# Designing a minibinder against YtxJ

The target was the bacillithiol system protein YtxJ from Neolewinella agarilytica: MNWHHITSVNDIETIIDRSRVVPCLILKHSTRCPISSMAKNRLEMSWDINEEELDTYFLDLIRYRDVSNQIAATFGVQHESPQAILIKDGQAIYDASHLNIRIDDLRLAQSQDT

The starting design was an 84-residue minibinder: SARERRVAARLYGYAKILKDKVRALGLTSKADKKEFVREFLAKNISRSDPDFYPPSIEYSEEEYADMANQYVGAALYFVERLLQ

Predicted structure:
Amino acid sequence: MNWHHITSVNDIETIIDRSRVVPCLILKHSTRCPISSMAKNRLEMSWDINEEELDTYFLDLIRYRDVSNQIAATFGVQHESPQAILIKDGQAIYDASHLNIRIDDLRLAQSQDT
Amino acid sequence: SARERRVAARLYGYAKILKDKVRALGLTSKADKKEFVREFLAKNISRSDPDFYPPSIEYSEEEYADMANQYVGAALYFVERLLQ
């Protein structure tokens, strides 16, 4: 899997537009916290979704706090860290936090909304 | 990593104690359990703890706050699994 890195609030509009073509996953992550590292590693090790079926975006939420705040406001999802948010057609259709971030739940959310 | 495993193991150990206390107090809402977990971890994990806050890393106040919240979330995950 390939992470697209989110580094500005302008990237949020790009994700909204892209989410009308394929679902977009946003992972908010704190790079020096072991919980965030575990959550990201668990997703990467279990990842079995084709790149053309879902796009993945990574946010360093400490470095880009303003972008993290704007994501929460834009999609109406209370901030957590780490947090995965699945976007389809410009709307958050699923979110999970901490050790609840699991690929099985992502696949289920994707299939139920389609 | 070895640190990630040690942190997870210690949080799981705390969760075993917390599960019994949560059950005894009759806390059922996620918010009430989360606050109880937060207070417990604040008393039991200091900023000088070498696993949770290794001294080789100079964390900002924002990073300390973020990490504390992440540890609470992880411990709560374990508590909820142990309750059911």

The site on the target comprised the loop bearing S30, R32 and C33, the helix beginning with P34, I35 and S36, and neighboring patches at L61 to R65, H79 to P82 and H98 to N100. The binder laid its third helix across this surface, with its first helix beside target P34 and M38. All structures and binding changes described here were computed, not measured in the lab. Each variant was compared with the reference, the best design up to that point, and substitutions always refer to the binder.

1. V37I+S48D+Q70E was predicted to destabilize the complex severely. Binder positions 37, in the second helix, and 48, in a loop, had no lasting contact with the target before or after. In the third helix, E70 sat where the glutamine had, against target C33, I35, S81 and P82, hydrogen bonding to S36 and S81. Nearby, binder D66 exchanged its hydrogen bond to target S30 for a salt bridge with R65, which binder E62 lost. No single substitution could be blamed.

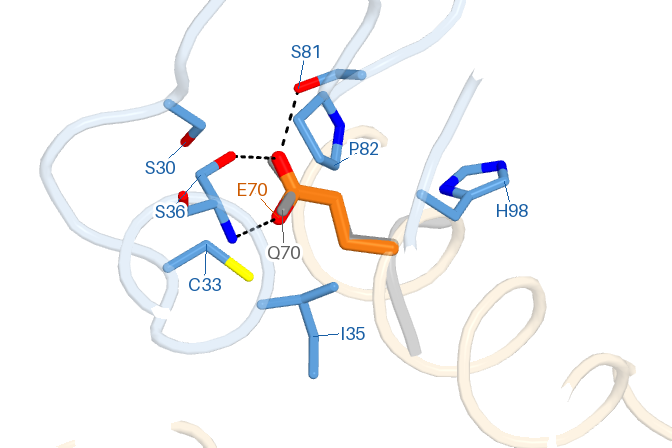
Q70E beside target C33, I35, S36 and S81, with the old side chain gray, the new one orange and target residues blue. Dashes in these pictures mark polar contacts in a single prediction; some don't hold up in repeat predictions, and the text doesn't count them.

2. E62Y+Q70E was a poorer predicted binder. In the third helix, E62 had rested on target I62 and formed a salt bridge with R65, whereas the tyrosine only lay against R65. E70 preserved the glutamine's contacts, but binder D66 let go of target S30 and I62.

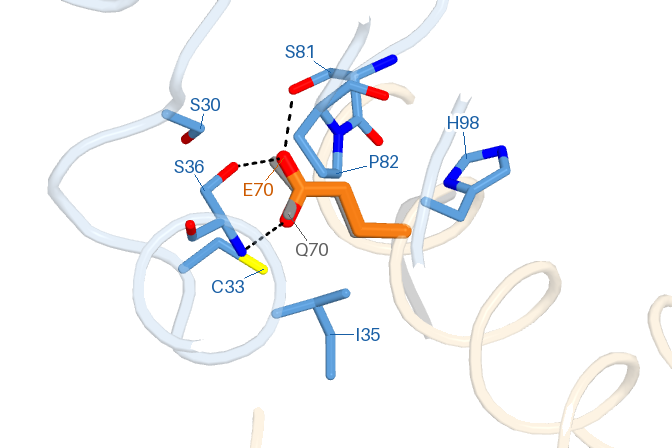
Q70E with target S30, S36 and S81.

3. A42R+Q70E was predicted to bind more weakly. Neither side chain at binder position 42, in the second helix, engaged the target. Binder D66 again left target S30 for R65, suggesting that this shift came from the shared Q70E.

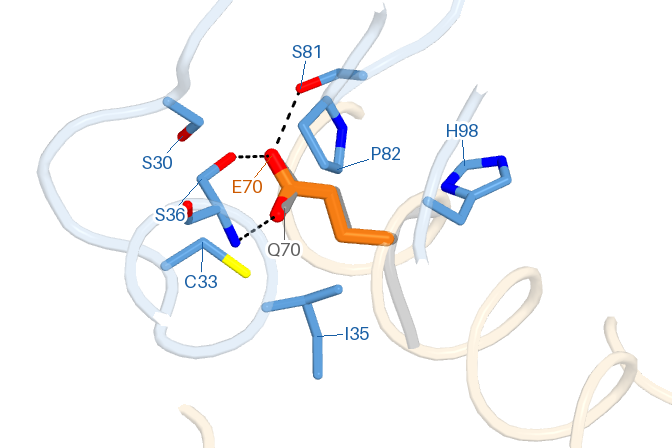
Q70E among target C33, I35, S36 and P82.

4. A8N+I57M+Q70E was predicted to be strongly deleterious. In the first helix, N8 still met target M38, although an amide is a less natural partner for methionine than alanine is. Binder M57, in a loop, lay against target R32, which the isoleucine had only grazed. That closer contact did not rescue the variant, and binder D66 shifted as before.

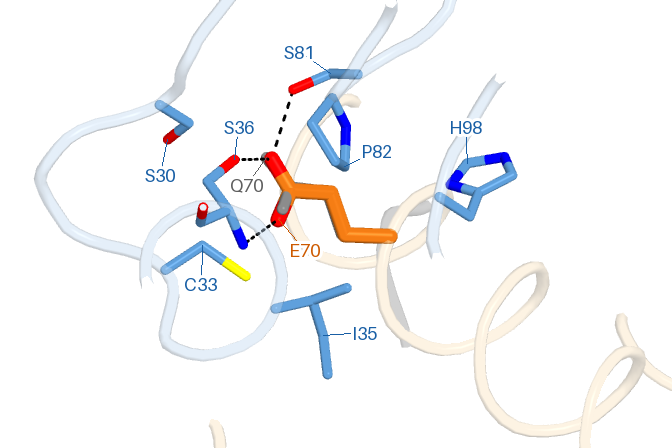
Q70E near target S30, I35, S36 and S81.

5. R3K+N69L+Y77F was predicted to bind much more weakly. In the first helix, R3 had leaned on target P34, but the shorter lysine found no stable partner. In the third, L69 only brushed target H79, E80, S81 and H98, a polar setting for leucine, while F77 retained the tyrosine's contacts with target L99 and N100. Binder E62 also disengaged from target I62 and R65. The losses could not be apportioned among the substitutions.

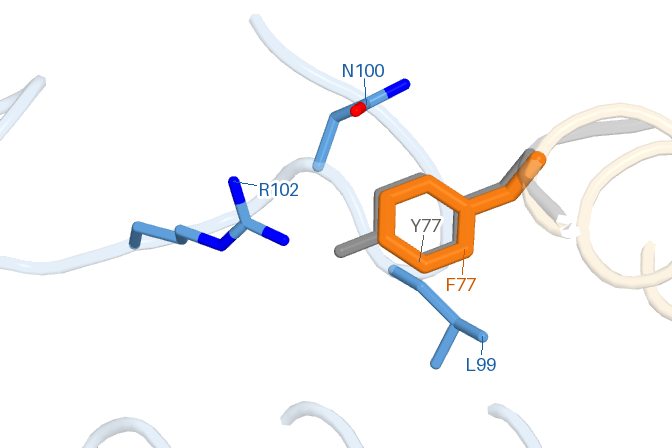
Y77F beside target L99, N100 and R102.

6. A8E+D66Y+Y77L was a far poorer predicted binder. No reliable binding geometry emerged, so only the old contacts offered clues. A8E put a charge where the binder had met target M38, D66Y put a bulky ring where aspartate had hydrogen bonded to target S30 and S81, and Y77L removed the ring facing target L99.

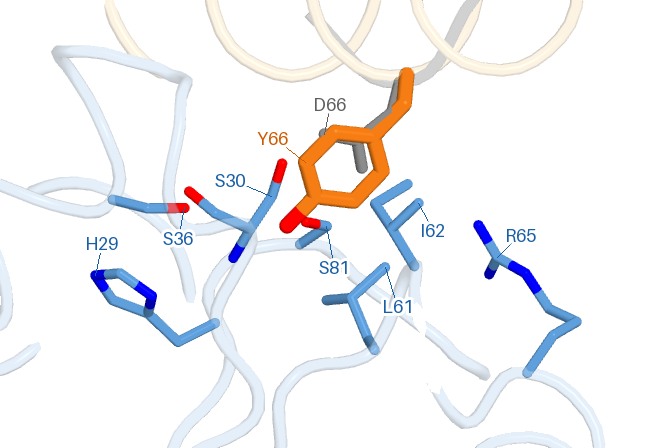
D66Y overlaid on the reference pose, with target S30, I62, R65 and S81.

7. Q70E alone was predicted to destabilize the complex. Its own contacts were unchanged, yet binder D66 lost target S30 and I62 and paired with R65, while binder E62 slipped off target I62. Positions 66 and 70 lie a helical turn apart, so repulsion between their carboxylates was a plausible cause. This substitution could account for the setbacks in variants 2 and 3, though not for the full extent of those in 1 and 4.

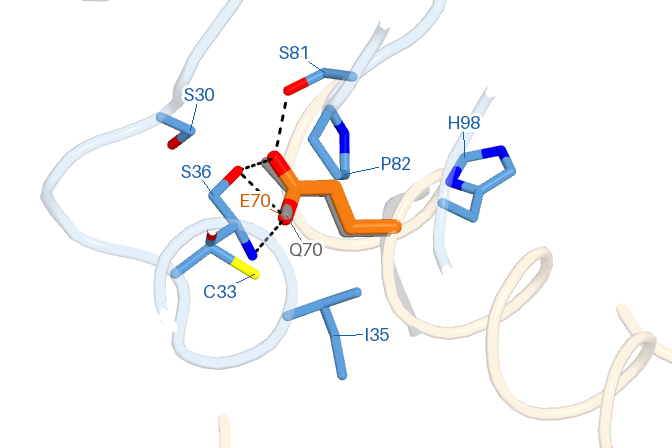
Q70E with target S30, C33, S36 and S81.

8. K34E+Q70E was predicted to be deleterious. Reversing the charge at binder position 34, in the second helix, abolished its salt bridge with target E80, and binder D66 moved as before. The penalty was broadly like that of Q70E alone, suggesting that the salt bridge contributed little.

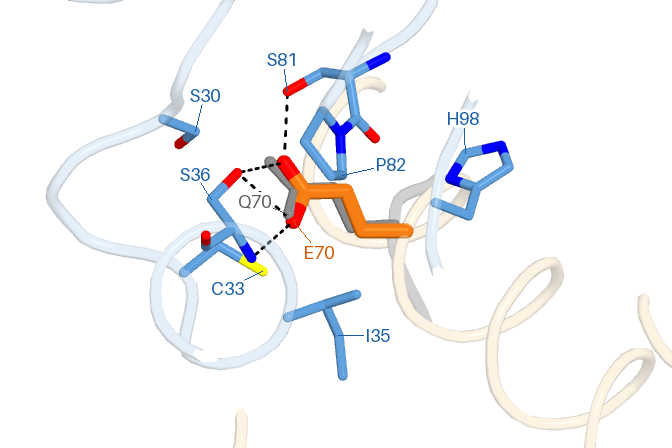
Q70E next to target I35, S36, S81 and P82.

9. E62Y+D66Q+M67N was predicted to bind more tightly and became the reference. All three positions lie in the third helix. Binder Y62 gave up the salt bridge but lay against both target I62 and R65. Q66, longer than aspartate and neutral, traded hydrogen bonds with target S30 and S81 for one with H79, and packed against L61 as well as I62. N67 stayed on target C33, and binder R3 gained a hydrogen bond to the backbone of target R32. Uncharged side chains may have suited the greasy target L61 and I62 better, but no substitution could be credited alone.

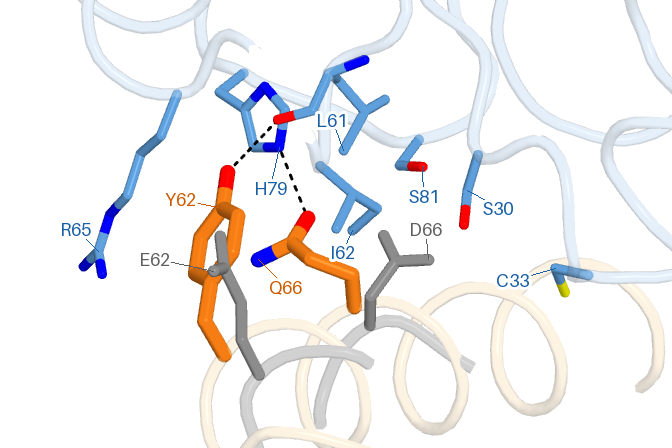
D66Q and E62Y with target L61, I62, R65 and H79.

10. L11N+N67D+F78N was predicted to destabilize the complex greatly. The binder could no longer be placed with confidence. Its L11, in the first helix, had skimmed target I35, and F78, in the third, had covered target L99. Making both polar may have weakened the binder's own packing as well as the interface, while D67 would have brought a charge up to target C33.

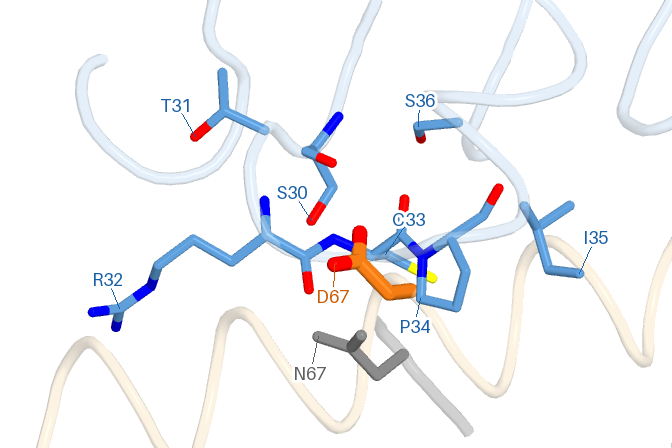
N67D superposed on the reference pose, near target S30, R32 and C33.

11. E4K+Y71R+G73D was predicted to be highly deleterious. Again the model found no convincing arrangement. Binder E4 had lain on target P34, S37 and M38, Y71 had covered target C33, P34 and I35, and G73 had just reached target H98. Arginine would be an awkward replacement on that nonpolar ridge, and aspartate might not fit the glycine's space, but these remained conjectures.

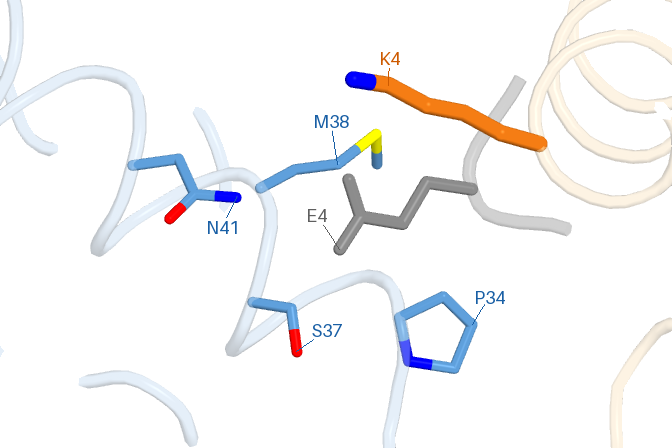
E4K laid onto the reference pose, with target P34, S37 and M38.

12. G13E was predicted to be neutral and was not retained. This first-helix position made no persistent target contact as either residue, and apparently tolerated the charge.

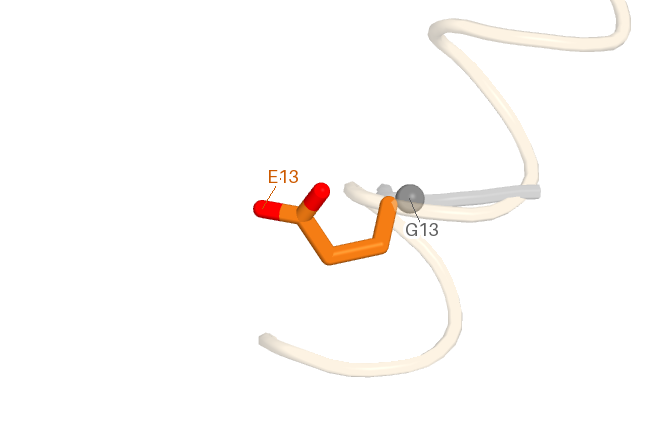
G13E, with no target residue near enough to be drawn.

13. R3V+Y71M+Y77L was a much poorer predicted binder. V3 reached neither the backbone of target R32 nor P34. M71 only skimmed target I35, where the tyrosine had spanned C33 to I35, and binder A74 also lost hold of I35. L77 still met target L99 and N100. The contacts thus pointed toward binder positions 3 and 71, without isolating either.

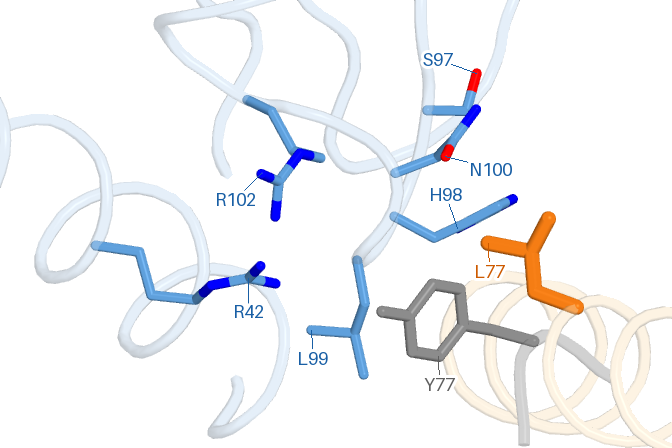
Y77L facing target L99 and N100.

14. A68F+Q70E was predicted to stabilize the complex, and both substitutions were carried forward. Neither alanine nor phenylalanine at binder position 68, in the third helix, held a target contact, and E70 reproduced the glutamine's interactions, so the contacts did not explain the gain. F68 may have firmed up the binder's fold. With position 66 now neutral, E70 also disturbed no neighboring contacts, consistent with the repulsion proposed earlier. Whether E70 helped or was merely tolerated remained unresolved.

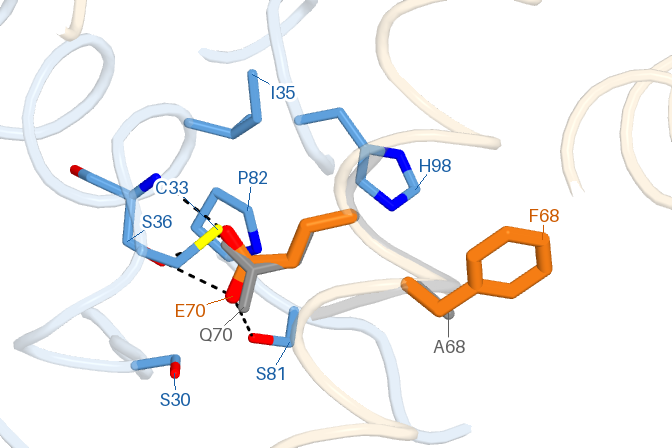
Q70E and A68F, with target C33, I35, S36 and S81.

15. E4I was predicted to be beneficial and joined the reference. The isoleucine met the same target residues as the glutamate, P34, S37 and M38, while binder A8 lost contact with M38. A hydrocarbon side chain probably suited proline and methionine better, avoiding the cost of partly burying a carboxylate.

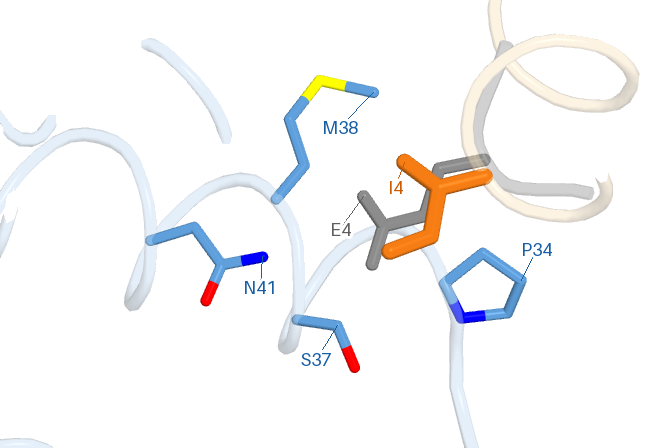
E4I against target P34, S37 and M38.

16. I57E+E63Q+E70A was predicted to bind far more weakly. Binder E57 left target R32 despite their opposite charges. Q63, in the third helix, replaced a salt bridge to R32 with hydrogen bonds to target S30 and the T31 backbone, and binder R3 lost its bond to the R32 backbone. A70 kept only target I35, forfeiting the hydrogen bonds to S36 and S81. Binder Y59 and N67 made new contacts with target R32, but these did not compensate for the combined losses.

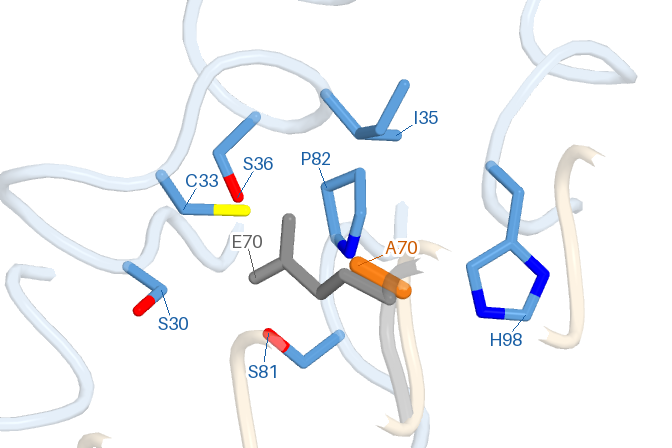
E70A with target C33, I35, S36, S81 and P82.

The best design was variant 15, carrying E4I+E62Y+D66Q+M67N+A68F+Q70E. It had a confidently modelled interface and was a far better predicted binder than the start.

Its sequence was: SARIRRVAARLYGYAKILKDKVRALGLTSKADKKEFVREFLAKNISRSDPDFYPPSIEYSEYEYAQNFNEYVGAALYFVERLLQ

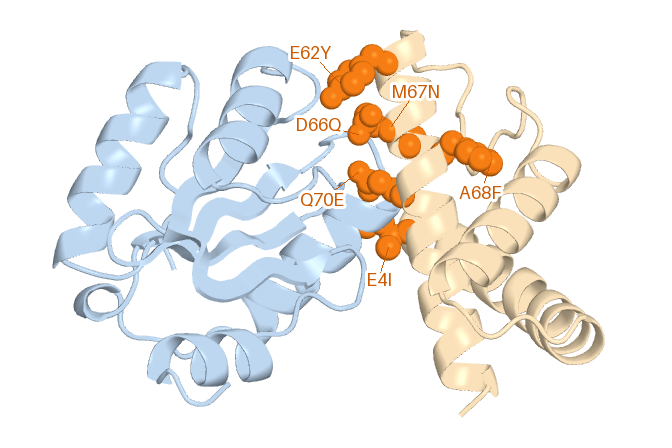
The final complex, with the target pale blue, the binder pale orange and side chains differing from the start as orange spheres.

For this target, the predictions favored nonpolar cover around a polar center. Target P34, I35 and M38 were served by binder I4, V7, L11 and Y71, with the preference for a hydrophobic side chain shown directly at position 4. Binder A74, Y77 and F78 covered target L99. At the center, binder position 70 appeared to need a side chain long and polar enough to hydrogen bond with target S36 and S81, with glutamate succeeding only in a design that had a neutral 66 and F68. The uncharged binder trio Y62, Q66 and N67 was favored along target L61, I62, R65, H79 and C33, while binder R3, I57 and E63 held target R32.

The predictions argued against pairing acids at binder positions 66 and 70. Less certainly, since these changes came only in combinations, they disfavored shortening R3 or residue 70, removing the rings at 71 and 78, making the nonpolar contacts more polar, and giving up the salt bridge to target R32.